The target is an RNA polymerase sigma-70 domain-containing protein from an Alphaproteobacteria bacterium.

Target sequence: MSLLADERQNPEETFEDFNDKNIKKDFINKAIDTLNEREKTIIRLRKFREKSITLDELGQKLKISKERVRQIETKALEKLKKSLLDISQQNKEFFI

Starting nanobody, numbered sequentially along the chain: EVQLVESGGGLVQAGGSLRLSCVASGITISDHSLAWYRQPPGNERDWVATIYGSSTTYADSVKGRFTVSRDNAKNTLYLQMNSLEPEDTATYYCWDYDLDIWGQGTLVTVSS

Predicted complex (target, then binder):
Amino acid sequence: MSLLADERQNPEETFEDFNDKNIKKDFINKAIDTLNEREKTIIRLRKFREKSITLDELGQKLKISKERVRQIETKALEKLKKSLLDISQQNKEFFI
Amino acid sequence: EVQLVESGGGLVQAGGSLRLSCVASGITISDHSLAWYRQPPGNERDWVATIYGSSTTYADSVKGRFTVSRDNAKNTLYLQMNSLEPEDTATYYCWDYDLDIWGQGTLVTVSS
């Protein structure tokens, strides 16, 4: 059993941890490449900016409900989390 | 109902080659992010390779030896495995990132 305080399971918390580390750009790009275009758009506007757009504003831009934006964002973060964890465990040069 | 079915496993001598297939039903494979994993006997399931669109990424241990590809007309994901080593012995699974589903696996045994 792990005693680490970082036993976080949700995708958003795991993504924040990787964001705080020096990850090689090529590996981040490969993880992002697992996302479709709508997922990429949501992640770029919600997570890769200093001042993120709200779910409601993004729903209006994309012509979908706020709840649908949240669902797509959650799935996109899950895909990024799994891809980044897998790559980090199987590639020695993952961190700079 | 969505299913992923792996095949192509078997016994092969070290240095040999195999091609694994993962046939998908219930989805259009070209629209999904897909991966191969492997589980050596008595060990955890390890990521091997991922494909989406034209983008591919590999574990260090298989780079240069394994190639992931797909045939959209056959709705099939492939893993071409060359220069096989005993350490490649495992049950190989395909995984769908979009649906969080696994195939049932196909056993590869590499003998010395």

All structures and binding outcomes here are predictions, made by evaluating computed interfaces rather than by measurement.

## Step 1: Asp98 and Asp100

Changing CDR3 aspartate 98 to tyrosine and aspartate 100 to glutamate gives much weaker predicted binding than the starting design, which remains the incumbent. Asp98 and Asp100 form salt bridges with target Lys79 and Lys75, respectively, despite lying near its Glu39 and Glu78. Tyrosine removes one charge and glutamate extends the other, but the variant cannot be placed reliably, and neither substitution can be singled out.

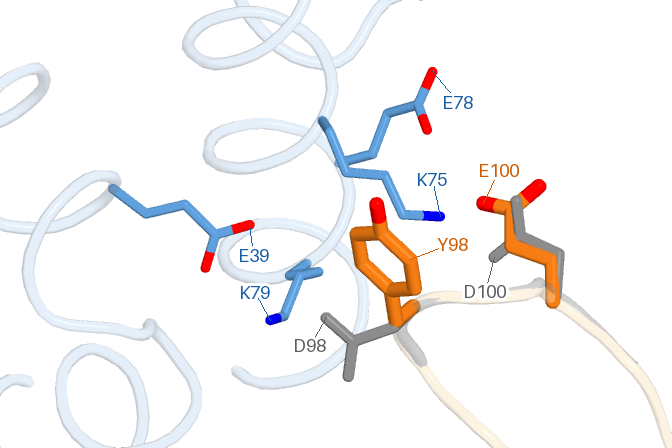
Aspartate 98 to tyrosine and aspartate 100 to glutamate, overlaid on the incumbent's pose near target Lys75 and Lys79, with old side chains gray, new ones orange and target residues blue. Only one of the repeated predictions is pictured each time, with dashes for its possible hydrogen bonds; some don't hold up in repeat predictions, and the text doesn't count them.

## Step 2: Ser55

After serine 55 to glutamine in CDR2, predicted affinity is far lower. The serine rests against target Asp33 and hydrogen-bonds to it. Glutamine can also donate hydrogen bonds, but may be too long for so close a contact; the model finds no convincing arrangement for it.

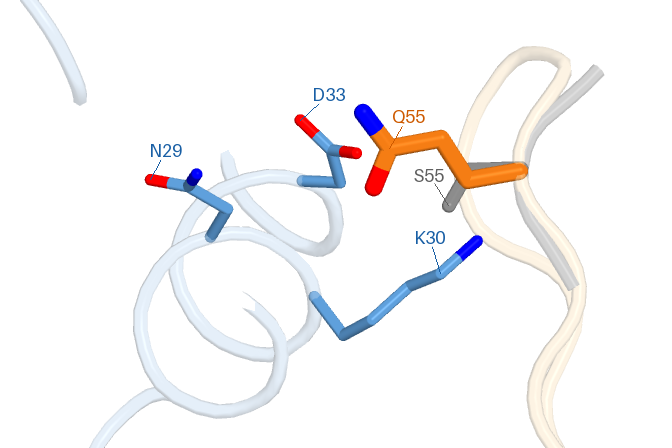
Serine 55 to glutamine, overlaid on the incumbent's pose near target Lys30 and Asp33.

## Step 3: Thr57

The binder with threonine 57 to methionine is predicted to underperform the incumbent badly. This CDR2 threonine lies against target Lys30 and Ile87. Methionine offers more nonpolar surface, yet its placement is uncertain, suggesting that a long, flexible chain fits poorly here.

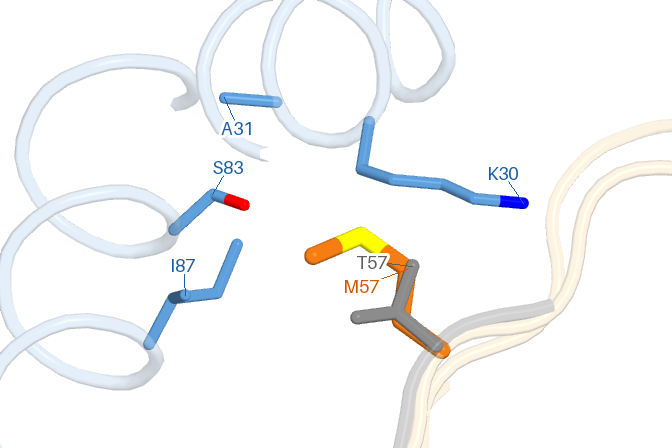
Threonine 57 to methionine, overlaid on the incumbent's pose near target Lys30 and Ile87.

## Step 4: Ala59 and Asp98

Together, alanine 59 to asparagine and aspartate 98 to tryptophan render the binder much less potent in the prediction. Ala59, in CDR2, sits against target Gln90, where asparagine adds bulk and polarity. Tryptophan cannot retain the salt bridge to target Lys79. With no trustworthy complex to inspect, either could be responsible.

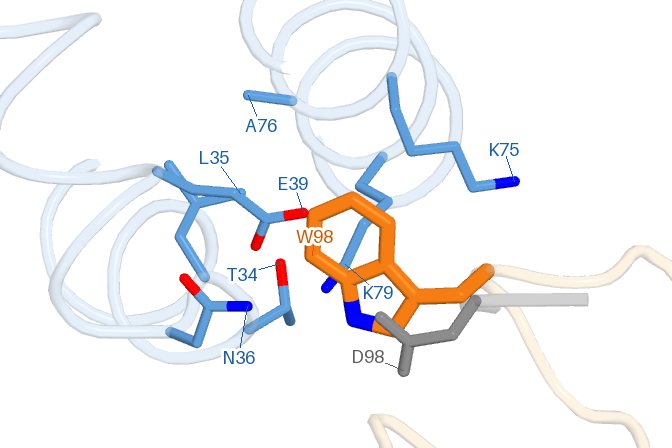
Aspartate 98 to tryptophan, overlaid on the incumbent's pose near target Glu39 and Lys79.

## Step 5: Tyr97 and Asp100

Given tyrosine 97 to arginine and aspartate 100 to tyrosine, the variant is expected to fall far short of the incumbent. Tyr97, in CDR3, leans on target Lys79 and Lys82 while its backbone hydrogen-bonds to Lys75. Adding a positive charge and removing a negative one plausibly disfavors this lysine-rich surface, although the new contacts are unresolved.

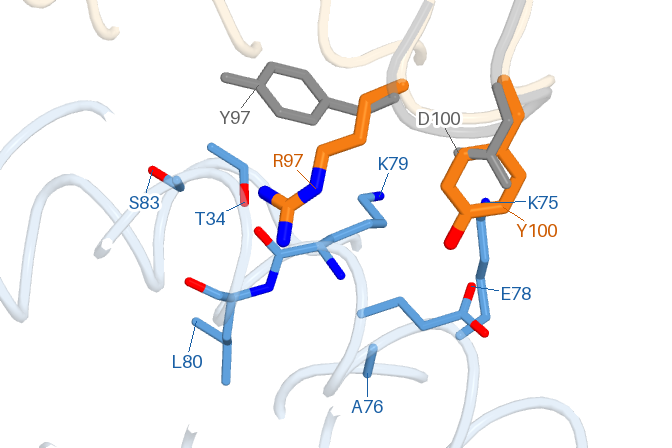
Tyrosine 97 to arginine and aspartate 100 to tyrosine, overlaid on the incumbent's pose near target Lys75, Glu78 and Lys79.

## Step 6: Thr57

Set against the incumbent, threonine 57 to serine is weaker in predicted binding. Serine keeps the hydroxyl but lacks the methyl group that may help fill the space by target Lys30 and Ile87, and its binding geometry is uncertain. With methionine also disfavored, the site appears to suit a compact, branched residue.

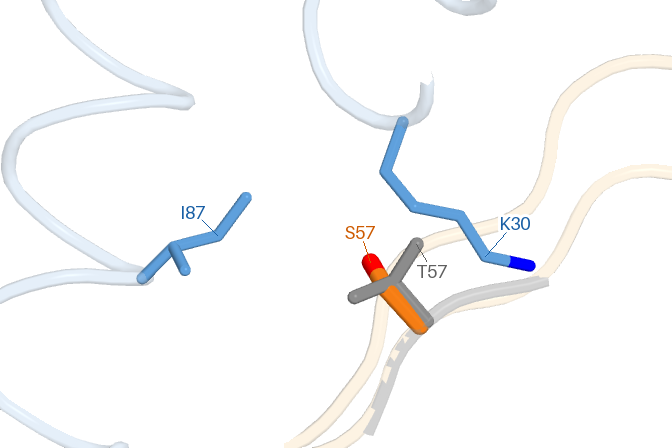
Threonine 57 to serine beside target Lys30 and Ile87.

## Step 7: Ser33

After serine 33 to histidine in CDR1, modelled affinity drops sharply. The serine nestles against target Thr34 and hydrogen-bonds to its backbone. An imidazole ring probably cannot reproduce that short-range geometry, and no dependable complex emerges.

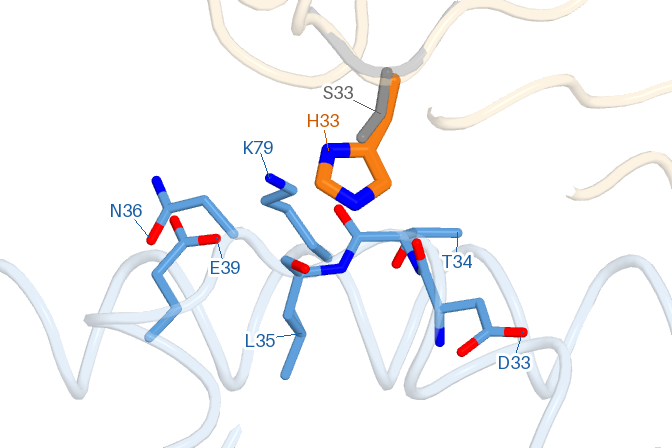
Serine 33 to histidine, overlaid on the incumbent's pose near target Thr34 and Lys79.

## Step 8: Ser33 and Tyr58

The binder with serine 33 to alanine and tyrosine 58 to proline is predicted to trail the incumbent by a wide margin. Alanine lacks the hydroxyl that bonds to target Thr34. Tyr58 only grazes target Asn91, but proline could distort the CDR2 backbone. The variant has no settled placement, and the two effects cannot be separated.

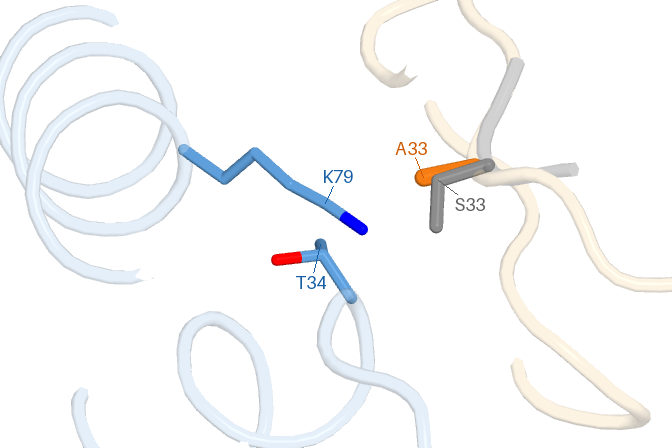
Serine 33 to alanine, overlaid on the incumbent's pose near target Thr34 and Lys79.

## Step 9: Ala59

Alanine 59 to glutamate renders the binder far less potent, according to the model. A longer, charged chain replaces the methyl group against target Gln90, and the complex becomes poorly defined. Limited room would account for this and is consistent with the earlier asparagine variant.

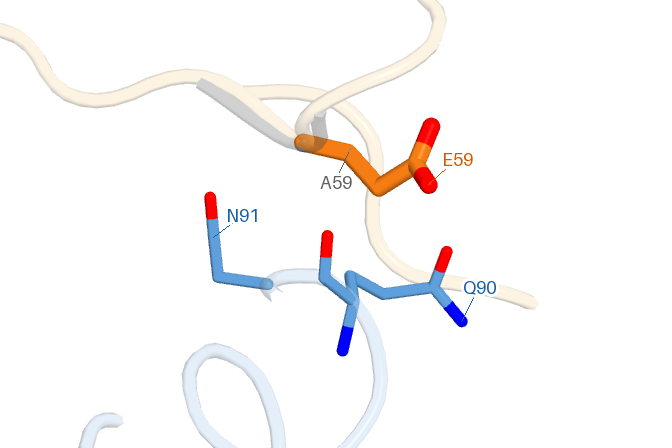
Alanine 59 to glutamate, overlaid on the incumbent's pose near target Gln90 and Asn91.

## Step 10: Thr28 and Gly53

Given threonine 28 to asparagine in CDR1 and glycine 53 to arginine in CDR2, the variant is expected to surpass the incumbent in binding, and both substitutions are carried forward. Neither position touches the target consistently, before or after. The contacts therefore do not explain the gain or show which substitution provides it.

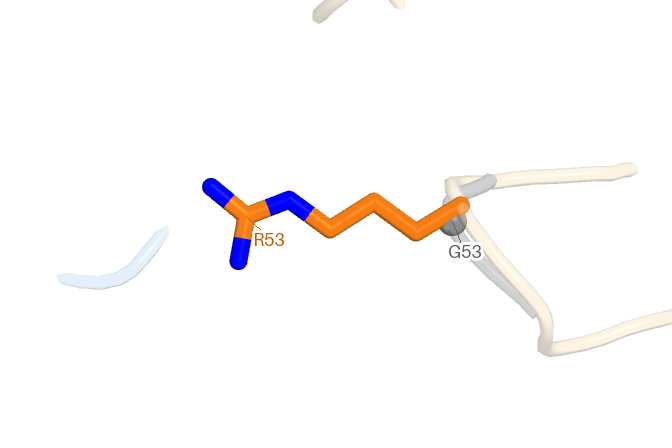
Glycine 53 to arginine, with no target residue close enough to be drawn.

## Step 11: Tyr52

Relative to the new incumbent, tyrosine 52 to aspartate is much weaker in predicted binding. The CDR2 ring covers target Asp33, Thr34 and Asn36. Its replacement would bring a carboxylate near that of Asp33, so repulsion is a plausible cause, though the variant's position is unresolved.

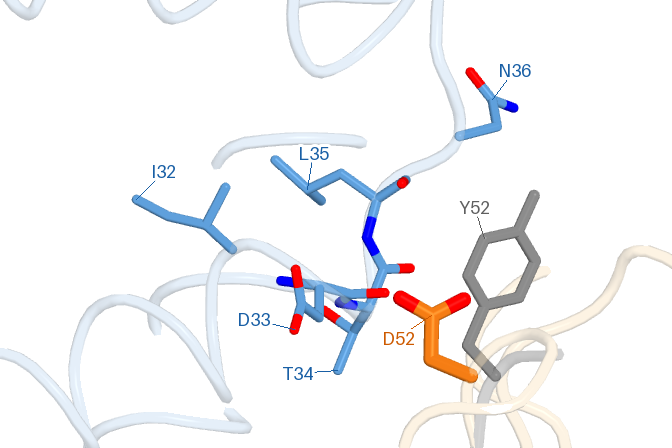
Tyrosine 52 to aspartate, overlaid on the incumbent's pose near target Asp33, Thr34 and Asn36.

## Step 12: Tyr97

After tyrosine 97 to phenylalanine, computed affinity is much lower. Phenylalanine could in principle preserve both the ring contacts with target Lys79 and Lys82 and the backbone bond to Lys75, yet it yields no credible complex. The hydroxyl appears to matter, for reasons the contacts do not reveal.

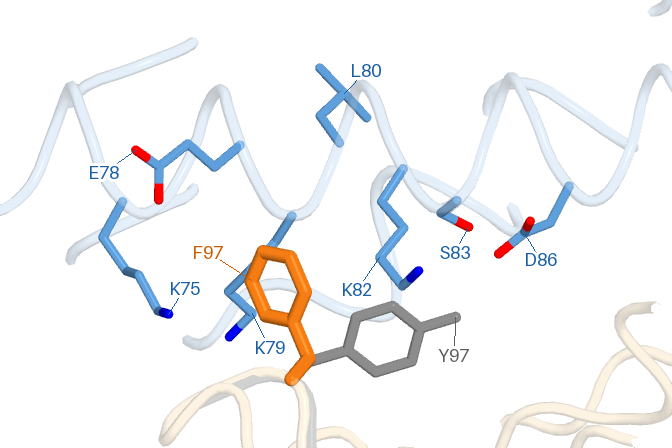
Tyrosine 97 to phenylalanine, overlaid on the incumbent's pose near target Lys75, Lys79 and Lys82.

## Step 13: Tyr52

The binder with tyrosine 52 to glycine is predicted to outbind the incumbent by a wide margin, and replaces it. Glycine gives up the ring's contacts and merely brushes target Asp33, but the backbone of neighboring Arg53 now hydrogen-bonds to that residue. Framework Tyr37 gains contact with target Lys82, while Ser55 and Tyr97 no longer press against target Asp33 and Lys79, respectively. Removing the ring seems to let CDR2 settle against the target's main chain, a benefit that aspartate's charge may have precluded.

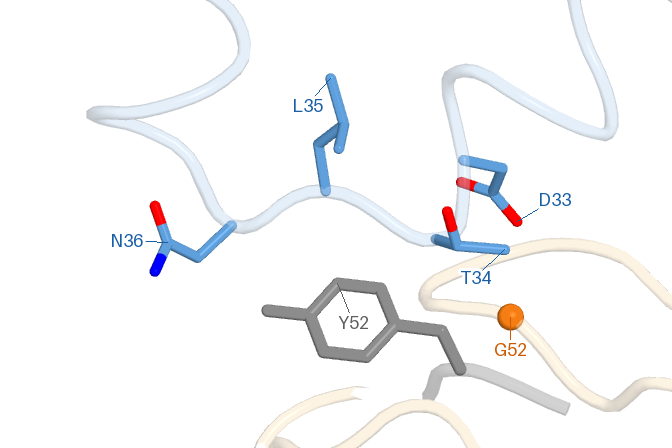
Tyrosine 52 to glycine beside target Asp33, Thr34, Leu35 and Asn36.

## Step 14: Trp95 and Asp100

Tryptophan 95 to phenylalanine with aspartate 100 to serine leaves predicted potency about the same, so the incumbent stays. The smaller CDR3 ring still meets target Lys82. Serine trades the salt bridge with target Lys75 for a hydrogen bond and removes the like charge near Glu78, changes that may offset each other. Framework Asp60 also replaces Lys63 as a hydrogen-bond partner of target Asn91.

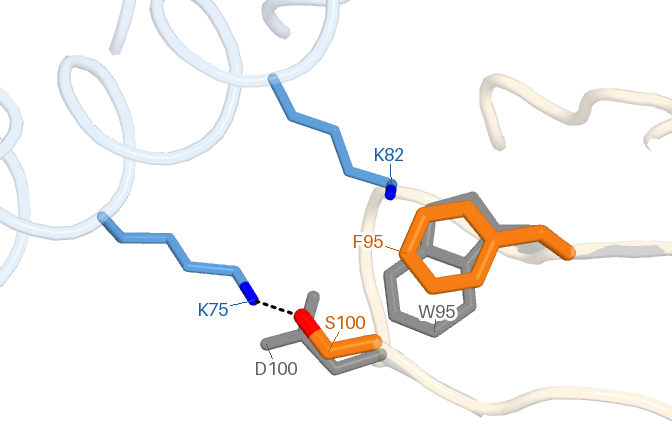
Tryptophan 95 to phenylalanine and aspartate 100 to serine beside target Lys75 and Lys82.

## Step 15: Gly52 and Arg53

Given glycine 52 to aspartate and arginine 53 to glycine, the variant is expected to bind far less well than the incumbent. Arg53 now hydrogen-bonds to target Asp33 and the Thr34 backbone and lies along Leu35 and Asn36, albeit near the like charge of Lys79. Glycine removes this side chain, while aspartate again puts an acid near target Asp33. Both may contribute, but the variant cannot be positioned with confidence.

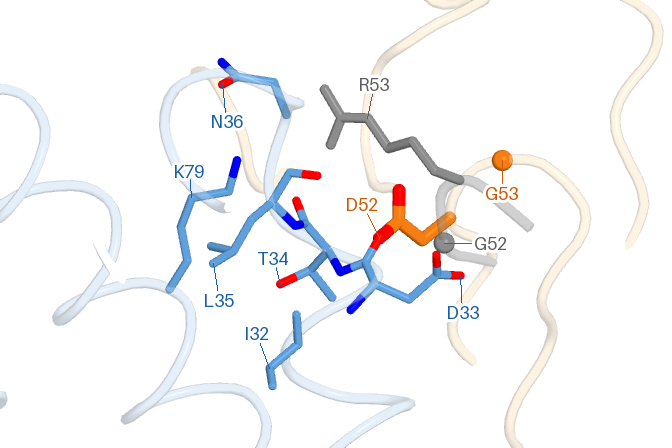
Glycine 52 to aspartate and arginine 53 to glycine, overlaid on the incumbent's pose near target Asp33, Thr34, Leu35 and Asn36.

## Step 16: Gly52 and Trp95

Compared with the incumbent, glycine 52 to alanine with tryptophan 95 to tyrosine is roughly equivalent in predicted binding and is not retained. Alanine fits against target Asp33 and Thr34, and tyrosine maintains the contact with Lys82. Meanwhile Tyr97 loses contact with target Thr34, and Asp100 loses both its salt bridge to Lys75 and its proximity to Glu78. A methyl group at 52 thus seems tolerable, at least in this pairing.

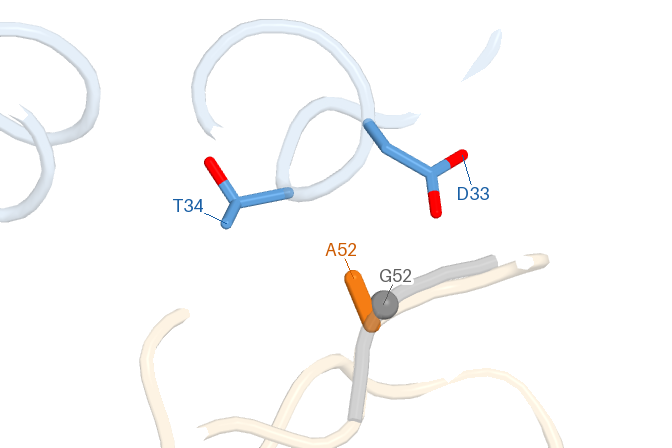
Glycine 52 to alanine beside target Asp33 and Thr34.

## What the predictions favor

The best design is the incumbent from step 13, carrying threonine 28 to asparagine, tyrosine 52 to glycine and glycine 53 to arginine. It is predicted to bind far better than the starting nanobody, with moderate confidence in its interface.

Its sequence: EVQLVESGGGLVQAGGSLRLSCVASGINISDHSLAWYRQPPGNERDWVATIGRSSTTYADSVKGRFTVSRDNAKNTLYLQMNSLEPEDTATYYCWDYDLDIWGQGTLVTVSS

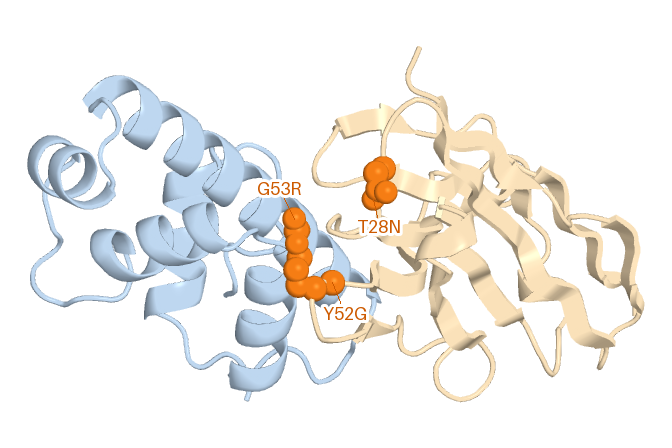
The whole final complex, with the target pale blue, the binder pale orange and side chains that differ from the start as orange spheres.

Around target Lys30 to Asn36, the predictions favor a closely fitting CDR2: glycine or perhaps alanine at 52, followed by Arg53, Ser54 and Ser55, all hydrogen-bonding to target Asp33. Ser33 supplies a small hydroxyl for the target's Thr34 backbone, Thr57 a branched chain for Lys30 and Ile87, and Ala59 a methyl for Gln90.

Along target Lys75 to Lys82, they favor tyrosine at 97, an aromatic ring at 95 and aspartate at 98, although the last was only changed in combination. The charge at 100 appears less essential. Framework Tyr37, Trp47, Asp60 and Lys63 complete the interface between target Lys82 and Lys92, but were not varied.

The models argue against larger side chains at binder positions 33, 55, 57 and 59, trimming Thr57 to serine, tyrosine or aspartate at 52, and removing the Tyr97 hydroxyl.